Nanobody design against a Vibrio LprI-domain protein

The target is a lysozyme inhibitor LprI N-terminal domain-containing protein from Vibrio.

Target sequence: MRFNKFYLLTLLCIPLTSYSTTWEALLKSNVDQAYTEFNEKIAYCNANKQPLKKITDDWFIHLSKNEKLAAASYIQYLADKDCWGDALTKYESALLSYAAESNDKKQLNERLYFSKVYRNKMLENTFKNLDVSELMSWYEKEGGVSPFDFFDFLIQYPEFQHPELKK

Starting nanobody, numbered sequentially like the target: QVKLEESGGGLVQAGRSLRLSCAASEHLFSISVMGWFRQAPGKERESVAVISTSGSRTSYADSVKGRFTISRDNAKKTLYLQMNSLKPEDTAVYYCAALMFGNWDDGSWGQGTQVTVSS

Here is the predicted structure of the unmutated complex.
């Protein structure tokens, strides 16, 4: 029976230095993939923005200027979240798992800071200026809203353009 | 928060041109509706021009339409106002602003740059 002396050398020549697959390394890879997918989804949502259909419903048209701005800002938040929110949730879940295992919280803390700056200020403005119950009923009845540029909302209503300059 | 800084103001003769710039300190610039405003002595601050997040859509006050052009470079995080055929009535402090949370009042504002148009 002839033994091949090269079997042991071939096994030893496998590039073991390429990777050490640990649970922490897998979790880091999941963060990197989820981050990539989240940014791709944001890019898709931004590339597919549609003009906001003018809102003619009574709950909206009787709102004050500030209430209309709060309503449109909240609708934009909901539309954006409906578009990329699942990808964000996957990324946040991956960040939590990685931070819990590694004690490396840098990326998690950056995510938390961004959420604090946008989410808390947005919610504060919305609930200070608006009862959202009719907005939420309307949003559900419409089947949601596509992401839109807030400029396109502003130009639909004279009170948000240069109104005093024309009068 | 977005930090904004205007430049390019100065003294200029009527009929001449100036270009204002507004530098932003972070990438949130590219997702914000931007505008130029002005305030003349003893008057309320007024909107001059507004631009969409991509830069493809613009709106102007009637008093500047055809003379002023708003533009943006999202890669450089810079907003511009090209002011042609300047008039003494254009004399004001010019401000750039970022729309935040559906309004200008809660948005980010620069410190302003003085434009003075002599006859």
């Amino acid at each position: 029976m002839r033994f091949n002396k090269f079997y042991l050398l071939t096994l030893l020549c496998i590039p073991l230095t390429s990777y050490s697959t640990t649970w922490e390394a897998l979790l880091k890879s999941n963060v990197d993939q989820a981050y990539t997918e989240f940014n791709e989804k944001i890019a898709y949502c931004n590339a597919n923005k549609q003009p906001l259909k003018k809102i003619t419903d009574d709950w909206f048209i009787h709102l004050s200027k500030n209430e209309k701005l709060a309503a449109a800002s909240y609708i934009q938040y909901l539309a954006d979240k409906d578009c990329w929110g699942d990808a964000l949730t996957k990324y946040e879940s991956a960040l939590l798992s990685y931070a819990a295992e590694s004690n490396d919280k840098k990326q998690l803390n950056e995510r938390l800071y961004f959420s604090k700056v946008y989410r808390n200020k947005m919610l504060e403005n919305t609930f200070k200026n608006l009862d959202v119950s009719e907005l939420m009923s309307w949003y559900e009845k419409e089947g949601g809203v596509s992401p839109f540029d807030f400029f396109d909302f502003l130009i639909q209503y004279p009170e948000f353009q240069h109104p005093e300059l024309k009068k | 928060q977005v930090k904004l800084e205007e430049s390019g103001g100065g003294l200029v003769q009527a009929g001449r041109s100036l270009r204002l710039s507004c530098a932003a300190s972070e990438h949130l610039f590219s997702i914000s509706v931007m505008g130029w405003f002005r305030q003349a002595p003893g008057k309320e601050r007024e909107s001059v021009a507004v631009i969409s997040t991509s830069g493809s859509r613009t709106s102007y006050a009637d008093s500047v339409k055809g003379r002023f052009t708003i533009s943006r470079d999202n890669a450089k995080k810079t907003l511009y106002l090209q002011m042609n055929s300047l008039k003494p009535e254009d004399t004001a402090v010019y401000y750039c602003a970022a729309l935040m949370f559906g309004n200008w009042d809660d948005g980010s504002w620069g410190q302003g740059t003085q434009v003075t148009v002599s006859s």

All structures here are computed rather than measured, so every effect on binding is a prediction.

Step 1. V33T+I51T+S52R is predicted to bind more weakly than the starting design, which remains the baseline. Binder Val33 (CDR1) lies against target Phe150 and Phe151, while in CDR2 Ser52 meets Phe151 and Ile51 grazes it. The variant cannot be placed reliably. Added polarity and a bulky charge probably suit this aromatic patch poorly.

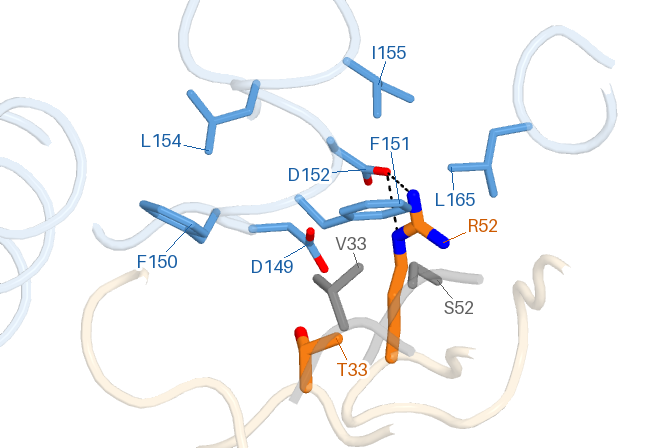
S52R and V33T near target Phe150 and Phe151, with old side chains gray, new ones orange and target residues blue. Here and below, any dashes link polar atoms that lie close in one sampled model; the description keeps to bonds found in a majority of the models.

Step 2. L28I+F101L+G102V is predicted to be strongly deleterious. Binder Leu28 (CDR1) and Phe101 (CDR3) share target Tyr118, and Phe101 also reaches Lys121 and Met122. No dependable binding mode remains. Losing the ring may cost contact surface, and valine may crowd the spot where Gly102 skims target Leu69, Ser73 and Phe150.

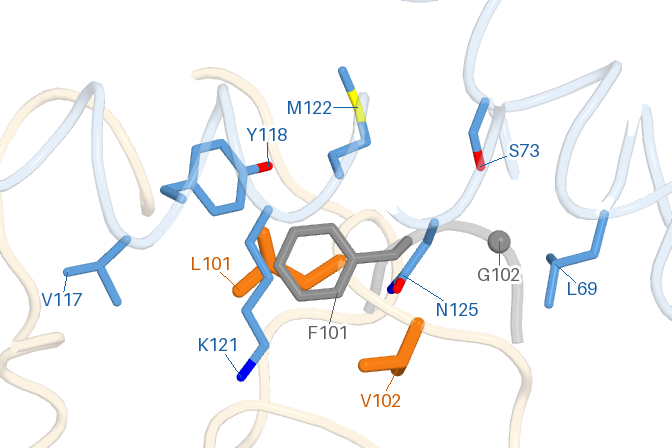
F101L and G102V with target Ser73, Tyr118, Lys121 and Met122.

Step 3. M100L is predicted to be neutral and is not kept. Neither methionine nor leucine at this CDR3 position touches the target consistently, which fits the result. A new contact between binder Gln1 and target Tyr113 brings no clear benefit.

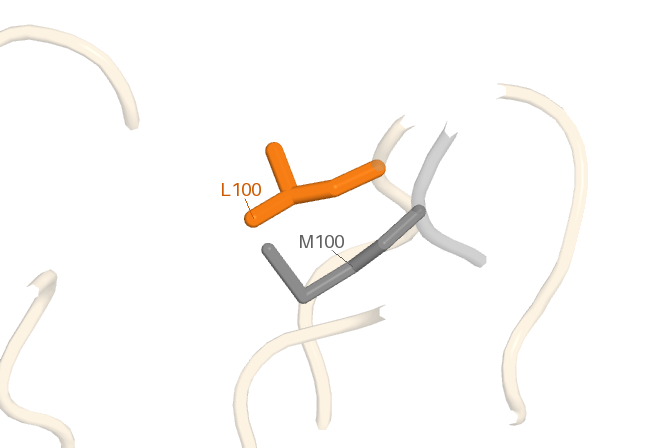
M100L, with no target residue close enough to be drawn.

Step 4. With T53Y+R57L+G102H, the modelled interface deteriorates sharply. In the baseline's CDR2, Thr53 hydrogen-bonds to target Asp149, and Arg57 rests on Phe151 while forming a salt bridge with Asp152. The variant's placement is uncertain. Leucine cannot pair with an aspartate, and tyrosine and histidine may be too large for the sites they inherit.

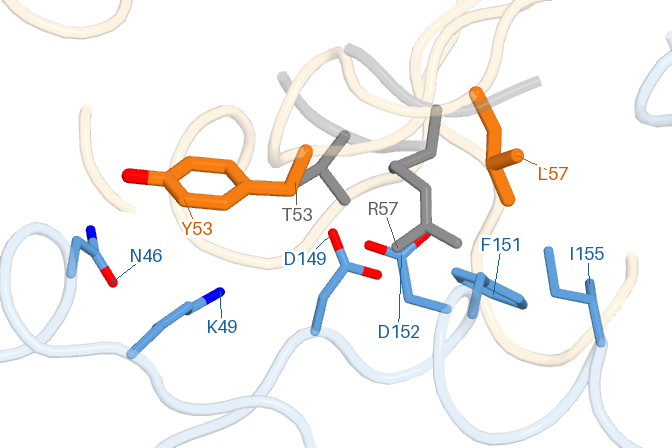
T53Y and R57L beside target Asp149, Phe151 and Asp152.

Step 5. F101Y+D106G, both in CDR3, is predicted to bind more tightly and becomes the baseline. The binder shifts, and Tyr101 trades target Tyr118 and Lys121 for Gln76 and Tyr77, keeps Met122, and makes a backbone hydrogen bond to Ser73. Binder Met100 now covers Tyr118. Tyrosine plausibly suits this partly polar helical surface. Gly106 only gives up a faint contact with target Asn125, but it could also help by loosening the loop.

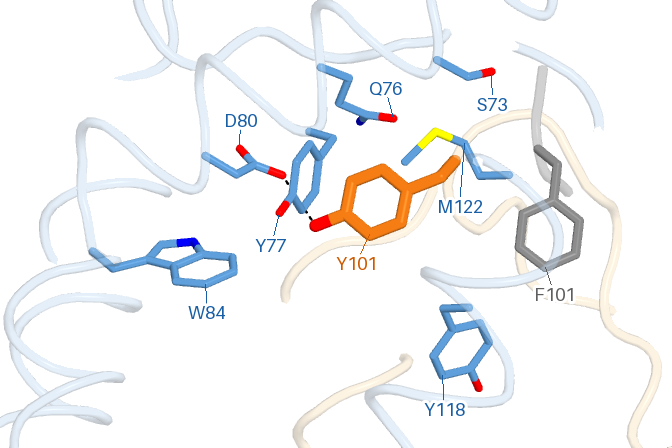
F101Y among target Ser73, Gln76, Tyr77 and Met122.

Step 6. H27Y+Y101L+D105Y is far inferior by the score, with no reliable docked structure. Binder His27 (CDR1) has no lasting contact to lose. In CDR3, however, the substitutions remove the ring that meets target Gln76, Tyr77 and Met122, along with the aspartate that hydrogen-bonds to Tyr118. Either loss could matter.

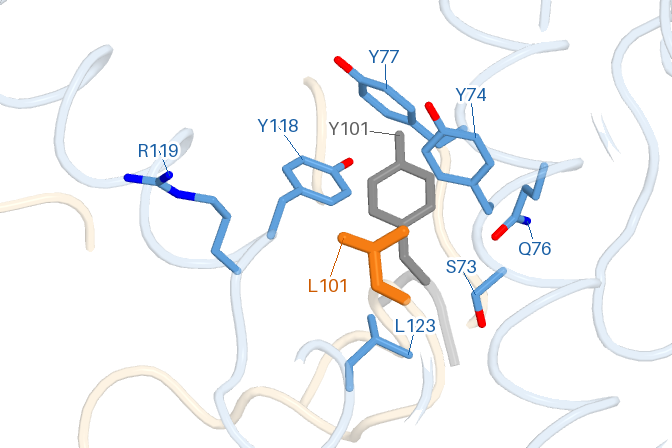
Y101L with target Ser73, Gln76, Tyr77 and Tyr118.

Step 7. The CDR3 combination L99N+M100L+Y101F is predicted to bind much more weakly, and its position on the target is unresolved. Asparagine puts a polar amide where binder Leu99 meets target Phe150, and position 101 loses its hydroxyl. M100L, harmless earlier, is a less likely cause, although that position now touches target Tyr118.

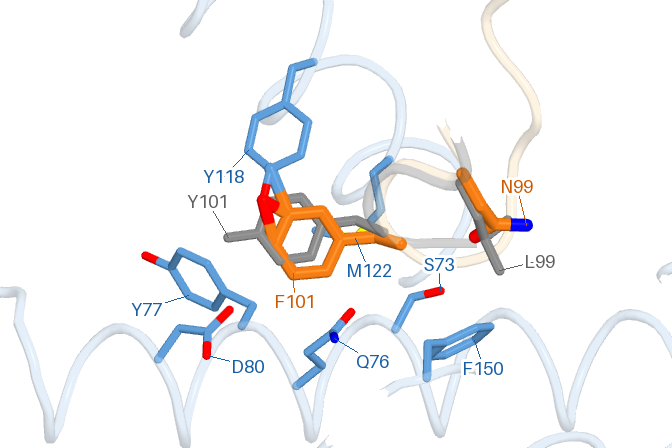
Y101F and L99N near target Gln76, Tyr77 and Phe150.

Step 8. S52I+R57M+S59L is predicted to be highly deleterious. These CDR2-region residues of the binder all lie against target Phe151, and the variant finds no convincing fit. Hydrophobic side chains might seem suitable beside a phenylalanine, but the serine sites may have little room, and methionine cannot keep the salt bridge to target Asp152.

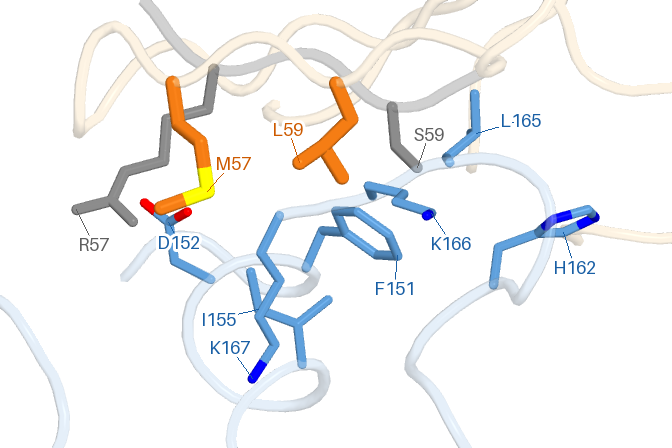
S59L and R57M near target Phe151, Asp152 and His162.

Step 9. The modelled interface deteriorates greatly with H27T+L99N, and the binder can no longer be positioned with confidence. Its His27 makes no regular contact, whereas Leu99 lies on target Phe150. Suspicion therefore falls on the lost hydrophobic contact, though this pair does not isolate it.

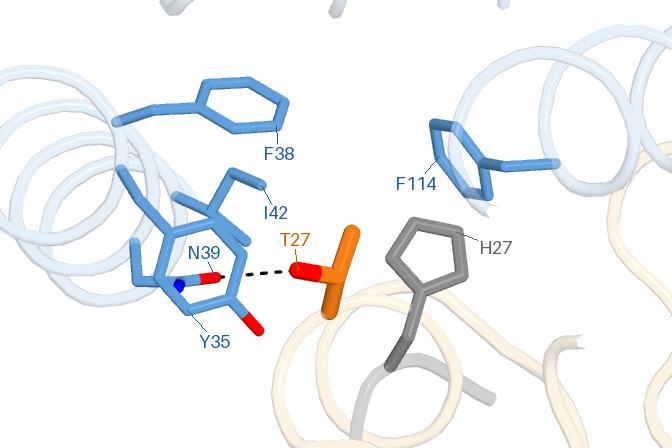
H27T near target Tyr35, Asn39 and Ile42.

Step 10. I31H+V33W+I51V is inferior by the score. In CDR1, His31 replaces a marginal isoleucine, contacting target Asn46 and hydrogen-bonding to Trp84. However, binder Trp33 keeps only Phe151 of the target's phenylalanine pair, and binder Val50, Val51 and Ser52 lose touch with Phe151 as the pose moves. The large indole may push CDR2 away.

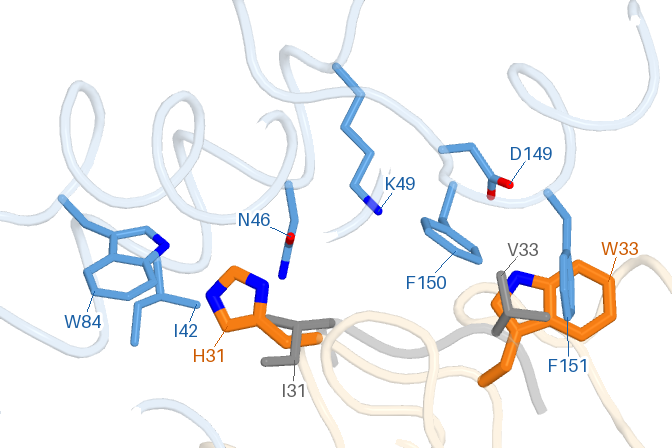
I31H and V33W with target Asn46, Trp84, Phe150 and Phe151.

Step 11. H27T+L28F+M100L is predicted to be beneficial and is carried forward as the baseline. Binder Leu28 has had no stable partner in the shifted pose, but Phe28 nestles among target Phe38, Trp84, Arg111 and Phe114. Binder Thr27 only brushes target Tyr35, Asn39 and Ile42, and Leu100 keeps Tyr118. Binder Tyr101 and Asp105 gain hydrogen bonds to target Gln76 and Tyr113, respectively. Filling the aromatic cluster is the likeliest source of the gain, although the substitutions arrive together.

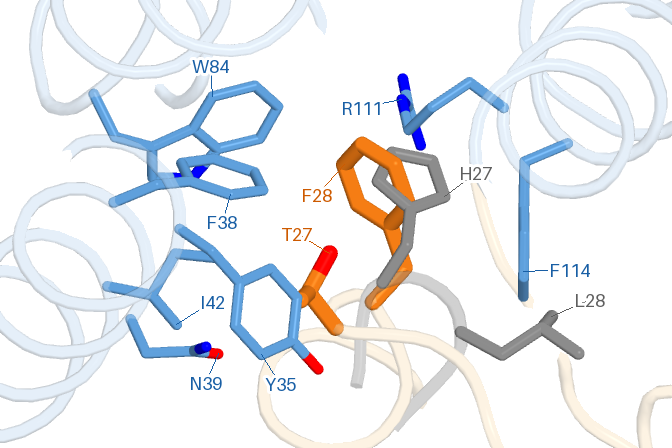
L28F and H27T near target Phe38, Trp84, Arg111 and Phe114, with the old binder laid onto the new pose.

Step 12. E26K+V33T+L99I is predicted to bind far more weakly, and yields no trustworthy complex. The charge reversal in CDR1 affects a residue that scarcely reaches target Phe114. The other substitutions alter the polarity and branching of the binder's side chains against target Phe150, suggesting that this patch is sensitive even to conservative changes.

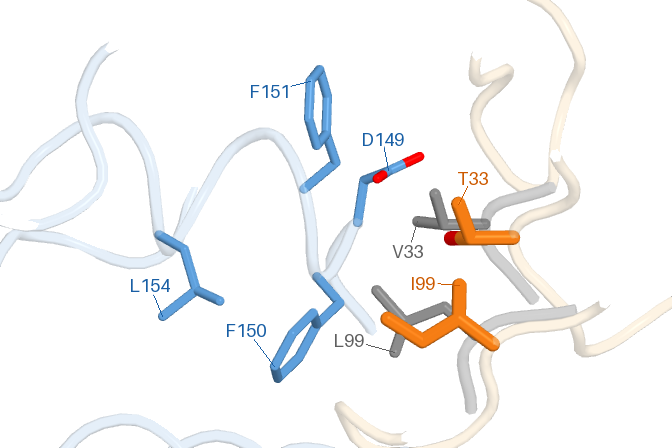
V33T and L99I beside target Phe150 and Phe151.

Step 13. For F28L+Y101F, the score is markedly inferior. The binder shifts, and Leu28 leaves the aromatic cluster for target Tyr118. Binder Phe101 retains target Tyr118 and Met122 but loses Gln76, Tyr77 and the hydrogen bond that Tyr101 now makes to Asp80, and its backbone bonds to Ser73 instead. The double reversion supports a role for the ring at 28, the hydroxyl at 101, or both.

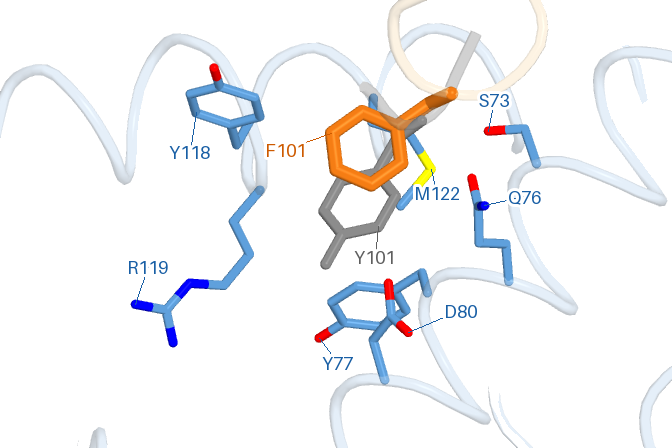
Y101F with target Ser73, Gln76, Tyr77, Asp80 and Tyr118.

Step 14. T27R+D105Y leaves predicted binding about unchanged, so the baseline stays. Binder Arg27 gains contact with target Tyr35 and a salt bridge to Glu110, and Leu99 reaches target Leu154. Binder Tyr105 still touches target Tyr118 but gives up Val117 and the aspartate's hydrogen bonds to Tyr113 and Tyr118. Gains and losses may cancel, or both positions may simply be tolerant.

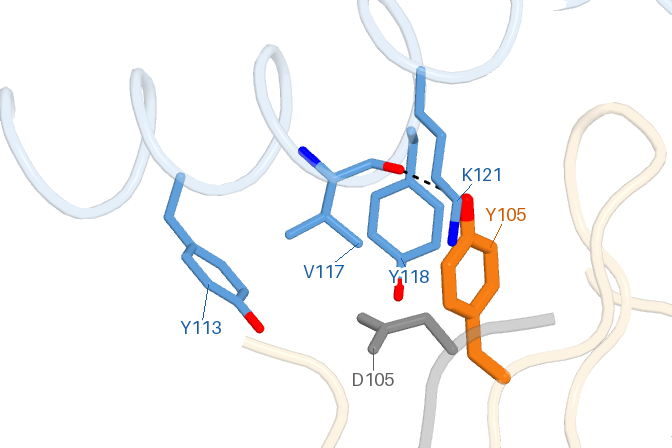
D105Y beside target Tyr113, Val117 and Tyr118.

Step 15. S52N+Y101N causes a large deterioration of the modelled interface. Binder Asn52 keeps target Phe151 and adds Asp149, but Asn101 is left with only a backbone hydrogen bond to target Ser73. As the pose changes, binder Trp104 also loses target Leu165. A small amide apparently cannot stand in for a ring that reaches across several helices.

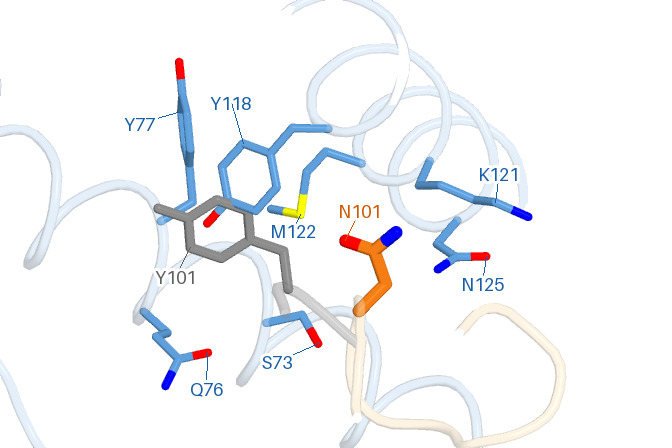
Y101N with target Ser73, Gln76, Tyr77 and Met122.

Step 16. S54A+Y101E+N103G is predicted to be severely deleterious, leaving the binding mode undefined. Binder Ser54 (CDR2) only grazes target Asp149, and Asn103 (CDR3) leans on Lys121. Glutamate at 101 is the main suspect, since it removes the ring and could bring a negative charge close to target Asp80.

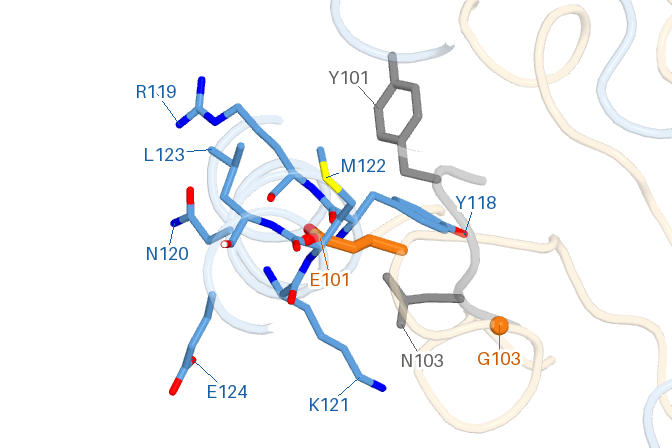
Y101E and N103G near target Tyr118, Lys121 and Met122, with the variant laid onto the earlier design's pose.

Step 17. L99N alone is predicted to bind much more weakly, and the model settles on no reliable arrangement. This isolates the binder position facing target Phe150. Asparagine is close to leucine in size, so its polarity is the probable problem, and it may also account for steps 7 and 9.

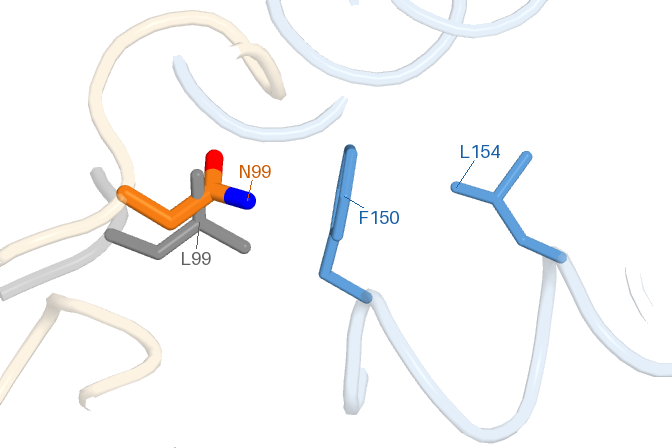
L99N beside target Phe150 and Leu154.

Step 18. N103G alone is predicted to bind much more tightly and becomes the baseline. Binder Gly103 gives up target Lys121 and merely skims Leu69, so the new contacts lie elsewhere. Framework Glu44 meets target Glu164, framework Arg45 forms a backbone-to-backbone hydrogen bond with Leu165, and binder Arg57 adds a salt bridge to Asp149. Glycine may let CDR3 bend so that the whole nanobody seats better. The loss in step 16 thus probably comes from its other substitutions.

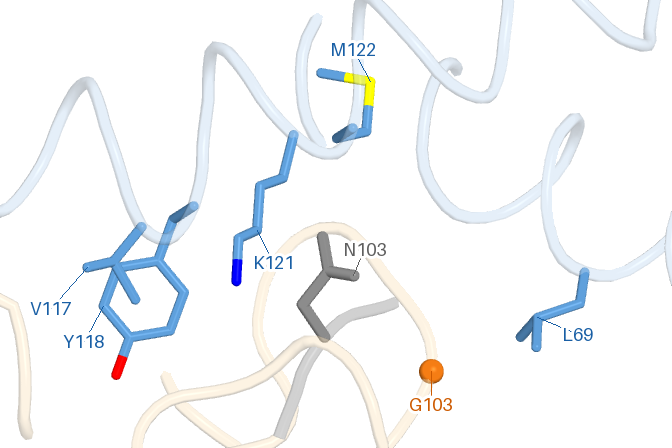
N103G with target Leu69, Tyr118 and Lys121.

The best design overall carries H27T+L28F+M100L+F101Y+N103G+D106G. It is predicted to bind much more tightly than the start, and its interface is modelled with confidence.

Final sequence: QVKLEESGGGLVQAGRSLRLSCAASETFFSISVMGWFRQAPGKERESVAVISTSGSRTSYADSVKGRFTISRDNAKKTLYLQMNSLKPEDTAVYYCAALLYGGWDGGSWGQGTQVTVSS

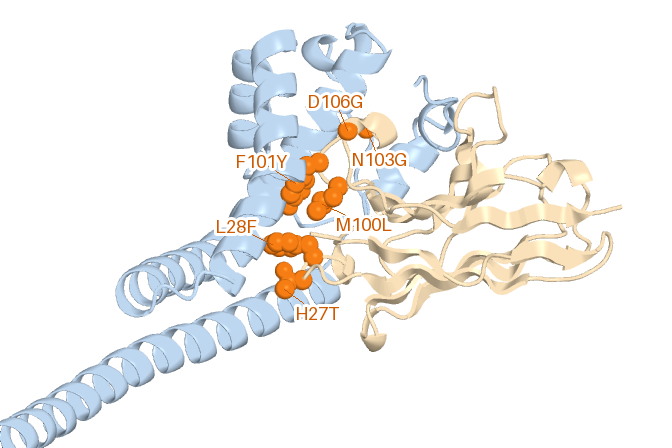
The final complex, with the target pale blue, the binder pale orange and side chains that differ from the start shown as orange spheres.

For this target, the predictions favor aromatic side chains at two binder positions: phenylalanine at 28, against target Phe38, Trp84 and Phe114, and tyrosine at 101, spanning Gln76, Tyr77, Tyr118 and Met122 while hydrogen-bonding to Asp80. The target's Phe150 and Phe151 are best met by binder Leu99, a compact hydrophobic Val33 and small Ser52 nearby. The neighboring acidic Asp149 and Asp152 suit binder Thr53 and Arg57. Glycine is favored at 103 and worth retaining at 102, and the framework should stay free to meet the target's tail from His162 to Leu165. Binder positions 27 and 105 appear more forgiving.

The predictions argue most directly against asparagine at binder position 99. On the less certain evidence of combined substitutions, they also disfavor losing the ring at 101, adding bulk around target Phe151, and replacing the polar CDR2 residues with hydrophobic ones.